The target is a DUF86 domain-containing protein from Actinomycetota.

Target sequence: MRNDRDRLLDMVEMCDLLIAHASDPDVLATDPVVQAAAQRWIEVLGEAASHLSDQLRSAHPEIPWREIVGTRVILAHAYFHIDQDIIGDLVQRDIPALRRQLQQVLDNDQSD

Starting nanobody, numbered sequentially along the chain: EVQLVESGGGLVQAGGSLRLSCVASGITDGGFFIAWYRQPPGNERDWVATIIFSTTKYADSVKGRFTVSRDNAKNTLYLQMNSLEPEDTATYYCWDIESEIWGQGTLVTVSS

All structures and binding effects described here come from computation, and none has been measured.

Round 1. What happens with S to D at position 54, in the binder's CDR2 loop?

Prediction: Binding is essentially unchanged. Serine donates a hydrogen bond to the target's D94, whereas aspartate puts a second negative charge beside it. Binder D29 gains a contact with target R66, but the contacts do not clearly explain why the repulsion is tolerated. The starting design remains the reference.

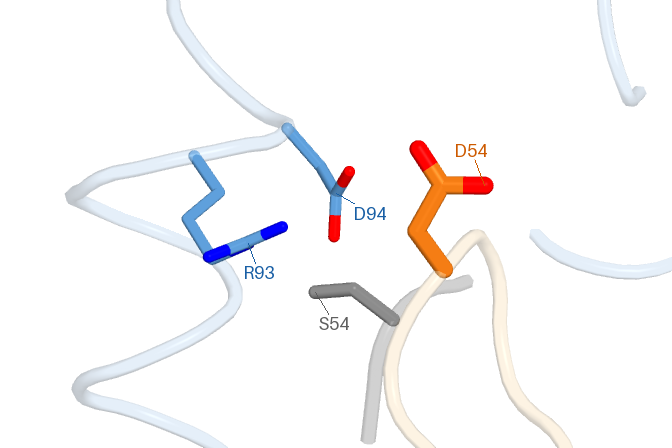
S to D at position 54 near target R93 and D94, with the old side chain gray, the new one orange and target residues blue. The close-ups each come from a single predicted structure, whose polar contacts are dashed; the text counts only contacts that most of the models share.

Round 2. How does the binder respond to I to D at position 52, in CDR2?

Prediction: The variant is expected to be a much weaker binder. Isoleucine rests against the target's helical I74, and with aspartate the binder cannot be placed reliably. A charge is probably costly against this nonpolar surface. The substitution is dropped.

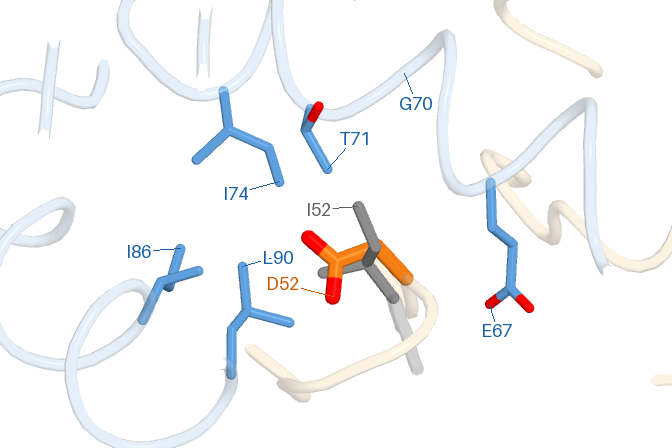
I to D at position 52, laid onto the earlier pose, near target G70, T71 and I74.

Round 3. What comes of combining T to V at position 55 and K to M at position 57, both in CDR2, with E to A at position 98, in CDR3?

Prediction: Expected binding stays about level. Both CDR2 residues originally touch target I86. V55 also reaches target D89 and L90, and M57 adds I74 and I82, while the short A98 only grazes target R66. Gains and losses may cancel, and the reference stands.

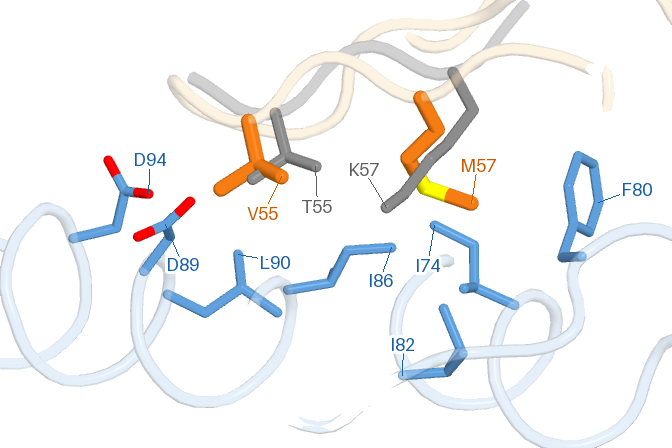
T to V at position 55 and K to M at position 57, near target I74, I86 and L90.

Round 4. What does G to A at position 30, in CDR1, do?

Prediction: It makes no appreciable difference to binding. Glycine skims the target's P61, I63, W65 and R66, where a loop enters a helix. Alanine's methyl group settles against P61, but binder T55 loses touch with target I86. Glycine stays.

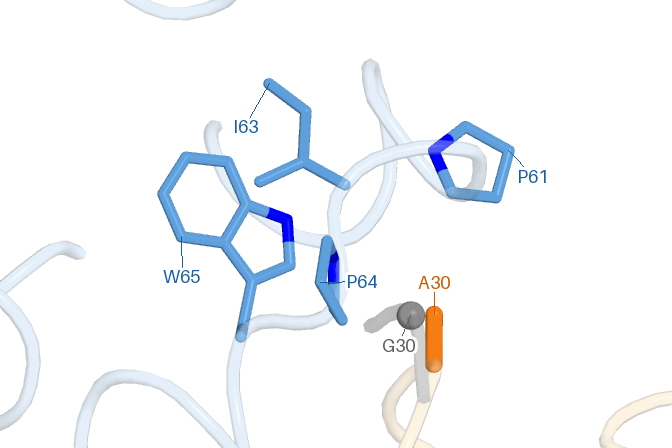
G to A at position 30, beside target P61, I63, P64 and W65.

Round 5. And G to S at position 30?

Prediction: This substitution is predicted to boost binding. Serine contacts target P61 and hydrogen-bonds to the backbone of I63, while its own backbone pairs with those of target W65 and R66. Since alanine brings no benefit, the hydroxyl is the likely advantage, offering a partner to the loop's exposed backbone. This design becomes the reference.

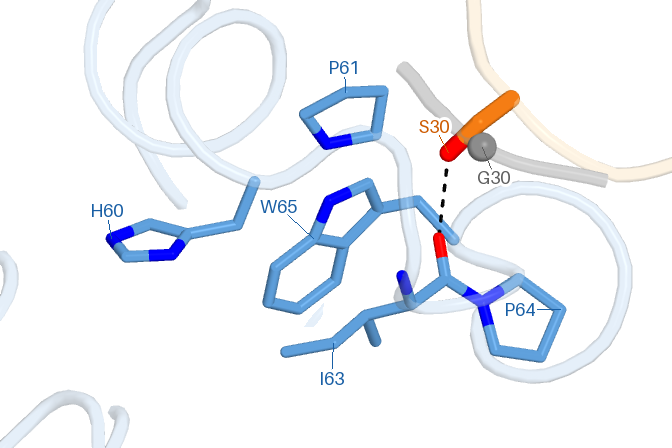
G to S at position 30, beside target P61, I63, P64 and W65.

Round 6. What does T to V at position 55 do by itself?

Prediction: The two designs are expected to bind similarly. In this reference, threonine touches target D89 and hydrogen-bonds to D94. Valine, alike in shape but lacking the hydroxyl, lies against target I86, D89 and L90. The trade of a polar bond for nonpolar contact seems even, and it is not adopted.

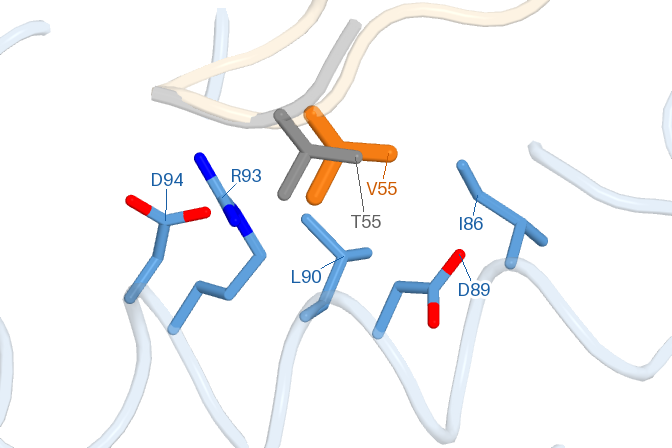
T to V at position 55, near target I86, D89, L90 and D94.

Round 7. How does D to E at position 96, in CDR3, fare?

Prediction: The variant is a poorer predicted binder. Aspartate forms a salt bridge with target R66. Glutamate has the same charge but is one carbon longer, and it finds no lasting partner on the target. Binder S30 also loses contacts with target P61 and I63. The bridge apparently depends on reach as well as charge, so D96 stays.

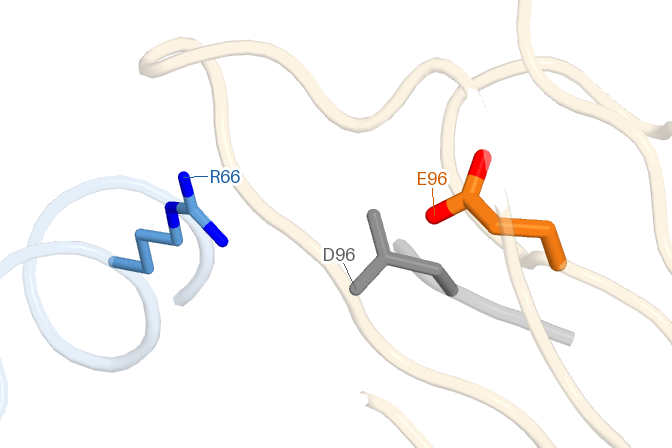
D to E at position 96, with target R66.

Round 8. What follows from G to E at position 31, in CDR1?

Prediction: Expect a much weaker binder. Glycine sits lightly against target P64, R66 and E67. Glutamate makes no persistent contact, and the binder loses both I27's contact with target R66 and D29's salt bridge to target R57. A side chain here may force CDR1 out of position. The reference is unchanged.

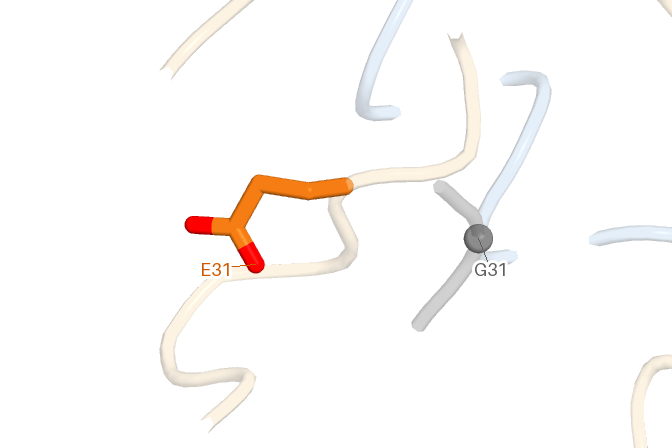
G to E at position 31, with the old binder laid onto the new pose and no target residue close enough to draw.

Round 9. What about S to P at position 30, F to I at position 53, in CDR2, and D to T at position 96 together?

Prediction: The set is predicted to diminish binding sharply, and no reliable complex emerges. Proline lacks serine's hydrogen-bond donors, and threonine lacks the charge that pairs with target R66. Isoleucine replaces an aromatic ring nestled among target P64, E67, I68, T71, L90 and D94. Any of these could be responsible, and none is kept.

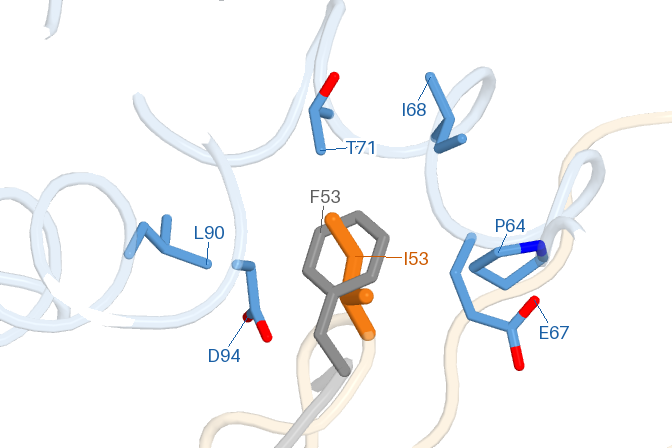
F to I at position 53, among target P64, E67, I68, T71, L90 and D94.

Round 10. What is the effect of F to P at position 33, in CDR1?

Prediction: The variant is a far better predicted binder. Phenylalanine touches target E67 and F80, while the compact proline sits against R66 and E67. Binder W95 and E100 both gain contact with target V73, although a few contacts elsewhere disappear. Proline may stiffen CDR1 and, by removing bulk, let CDR3 settle against the helix. This is the new reference.

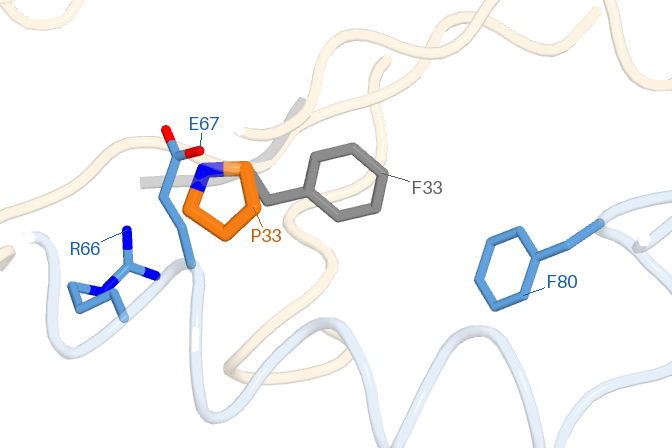
F to P at position 33, near target R66, E67 and F80.

Round 11. How does D to S at position 96 compare?

Prediction: It is predicted to diminish binding greatly. The salt bridge to target R66 disappears, and the short, neutral serine holds on to nothing in its place. Binder S30 again loses contacts with target P61 and I63, which suggests that the bridge also helps seat CDR1. Aspartate is retained.

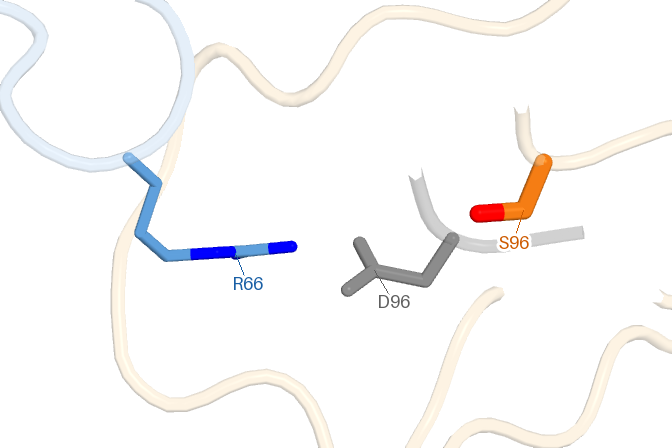
D to S at position 96, with target R66.

Round 12. What does E to A at position 98 do alone?

Prediction: Binding holds roughly steady. Here glutamate touches target V69 and R66 and forms a salt bridge with the latter, while alanine keeps only a simple contact with R66. With binder D96 already pairing with that arginine, a second acid may add little. The reference stays.

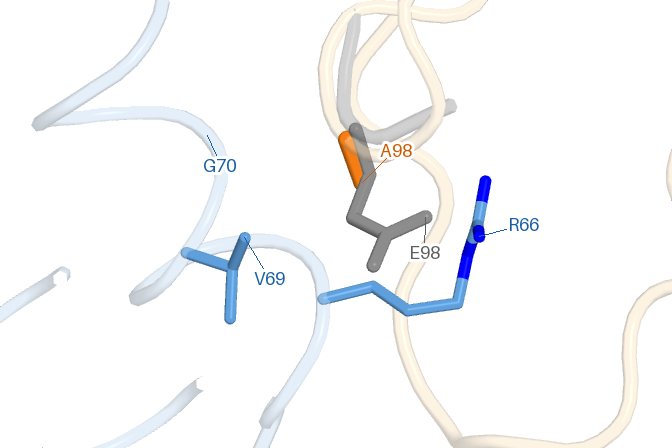
E to A at position 98, near target R66, V69 and G70.

Round 13. And K to M at position 57 alone?

Prediction: A weaker binder is expected. In this reference, lysine lies along target D85 and I86 and forms a salt bridge with D89. Methionine contacts target I74 and I86 but carries no charge. The lost bridge is a plausible cause, since the starting design lacks it and tolerates methionine within the round 3 combination. Lysine stays.

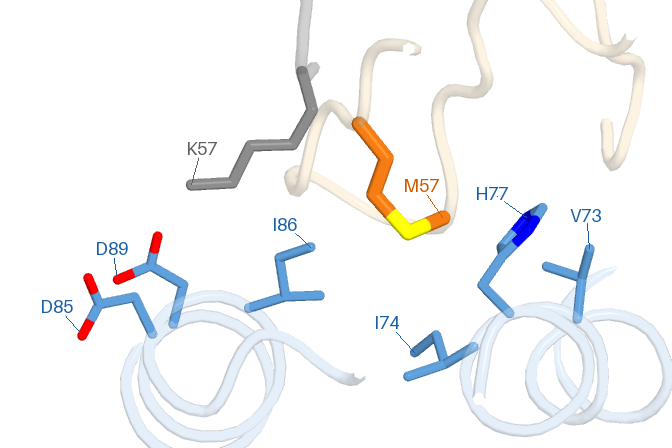
K to M at position 57, near target I74, D85, I86 and D89.

Round 14. What happens with G to I at position 31?

Prediction: This is a far poorer predicted binder. The glycine backbone now hydrogen-bonds to target R66, a residue that isoleucine only brushes. As with glutamate, binder I27 loses target R66 and binder D29 loses target R57. Similar damage from charged and nonpolar side chains points to a problem of space or backbone shape. Glycine is retained.

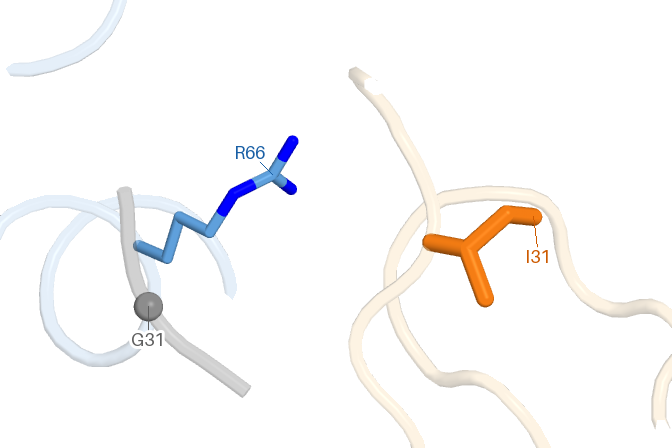
G to I at position 31, with the old binder laid onto the new pose, beside target R66.

Round 15. What results from I to M at position 34, in CDR1, together with T to V at position 55 and E to A at position 98?

Prediction: The combination is expected to be a stronger binder. Neither residue at position 34 makes lasting contact with the target. V55 keeps threonine's contact with target D89 and adds L90, while A98 still touches target R66 without the salt bridge. Those two substitutions are neutral in their separate rounds, but M34 is not tested alone, so the gain cannot be assigned, and the contacts do not readily explain it. All three enter the reference.

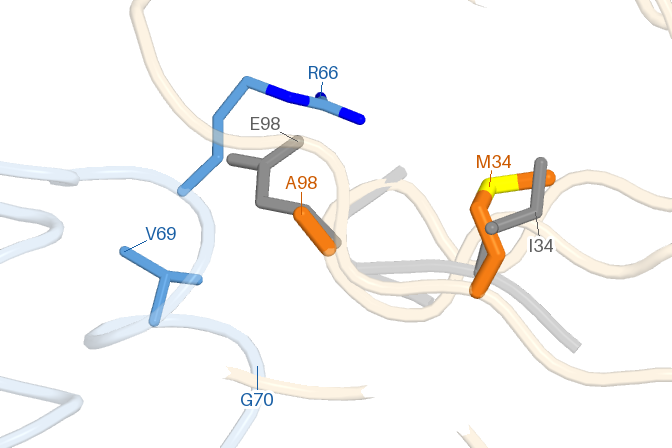
E to A at position 98 and I to M at position 34, with target R66, V69 and G70.

Round 16. How do P to L at position 33, V to S at position 55 and A to Y at position 98 fare together?

Prediction: They are predicted to diminish binding markedly. L33 gives up proline's contact with target R66 and reaches G70 and I74, while binder I52 loses target G70 and T71. S55 loses valine's contact with target L90, and Y98 adds target V69. Extra bulk at position 33 may displace its neighbors, though the effects cannot be separated. The set is discarded.

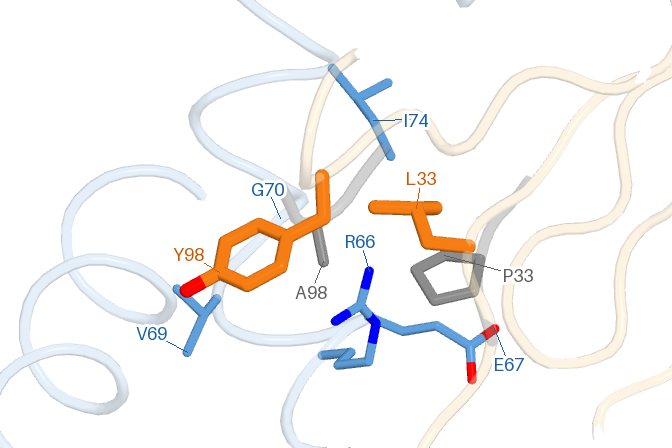
P to L at position 33 and A to Y at position 98, near target R66, E67, V69, G70 and I74.

Round 17. What about S to G at position 30, F to W at position 53 and S to P at position 54?

Prediction: The result is a much poorer predicted binder. G30 keeps the backbone pairing with target W65 and R66 but loses the bonds to P61 and I63. The larger W53 stays in phenylalanine's site yet no longer touches target P64 or T71. P54 cannot donate serine's hydrogen bonds to target R93 and D94. Each loss may contribute, and the reference stands.

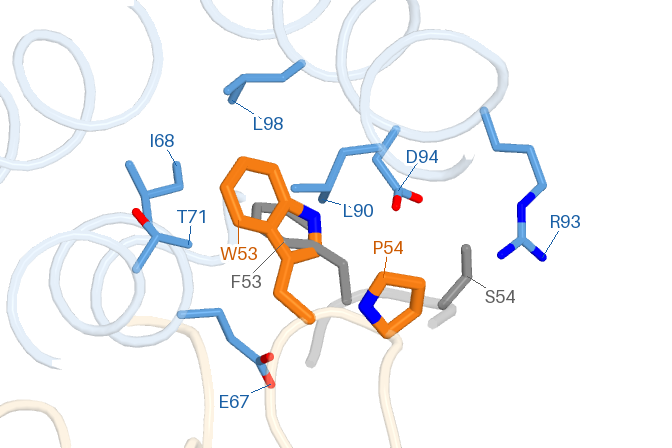
F to W at position 53 and S to P at position 54, near target E67, I68, L90, R93 and D94.

Round 18. What follows from S to D at position 30, T to V at position 50, in CDR2, and F to R at position 53?

Prediction: The variant is expected to be a far weaker binder, and its position on the target is uncertain. Aspartate lacks the hydroxyl that serine offers the target's loop, and valine alters a residue touching target F80. Arginine brings charge to a site lined partly by target I68 and L90. No single cause is isolated, and none of the three is kept.

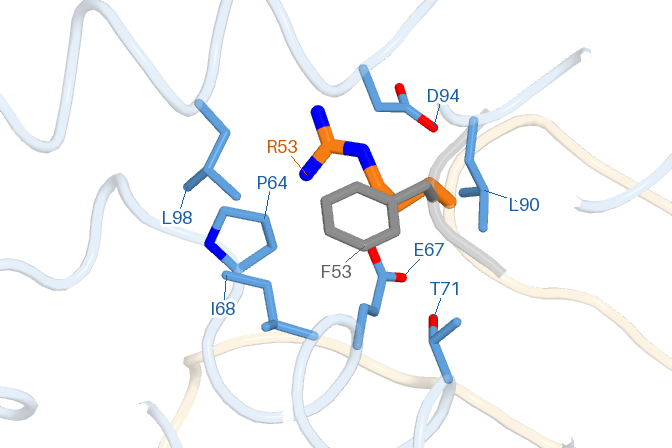
F to R at position 53, among target P64, E67, I68, T71, L90 and D94.

Round 19. What does G to S at position 31 do?

Prediction: Binding is predicted to diminish steeply. Serine gains a hydrogen bond to target E67 in place of glycine's backbone bond to R66. However, binder D29 loses its salt bridge to target R57, and binder S30 loses its bonds to target P61 and I63. Even a small side chain seems to unsettle this loop, so glycine stays.

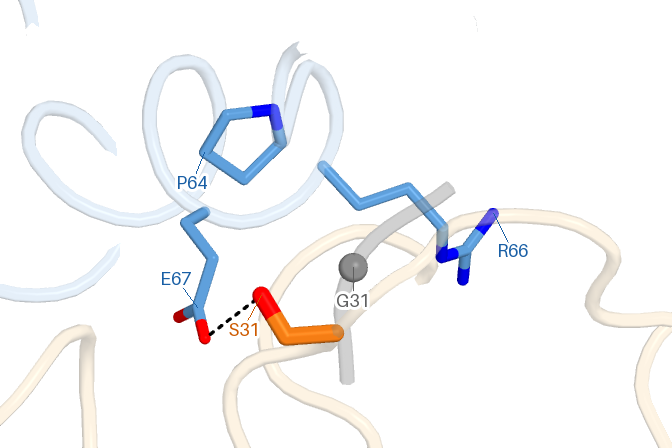
G to S at position 31, near target P64, R66 and E67.

The best design overall is the reference from round 15, which carries S30, P33, M34, V55 and A98. It is a far better predicted binder than the starting nanobody, and its interface is modelled with confidence.

Final sequence: EVQLVESGGGLVQAGGSLRLSCVASGITDSGFPMAWYRQPPGNERDWVATIIFSVTKYADSVKGRFTVSRDNAKNTLYLQMNSLEPEDTATYYCWDIASEIWGQGTLVTVSS

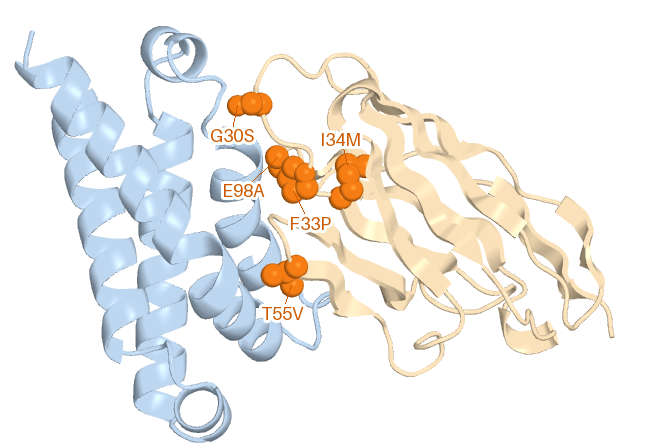
The final complex, with the target pale blue, the binder pale orange and the side chains that differ from the start as orange spheres.

For this target, the predictions favor a compact CDR1 fitted closely to the stretch from P61 to E67. On the binder, that means serine at position 30 to hydrogen-bond with the target's backbone, glycine at 31 and proline at 33. They also favor well-placed charges: binder D96 against target R66 and binder K57 against target D89. Salt bridges from binder D29 to target R57 and from binder R70 to target E67 are present too, though not tested directly.

Nonpolar contact completes the modelled interface. Binder I52 meets target I74, binder F53 sits against target I68 and L90, and binder W95 and I97 cover target V73 and F80. Positions 54, 55 and 98 are more forgiving, each accepting a single substitution with little predicted effect.

The predictions argue against adding a side chain at position 31, putting an acid at 52, lengthening or neutralizing the aspartate at 96, or removing the charge at 57 once it is paired. Every variant that replaces F53 also fares badly, although always with other substitutions alongside, so phenylalanine is the cautious choice there.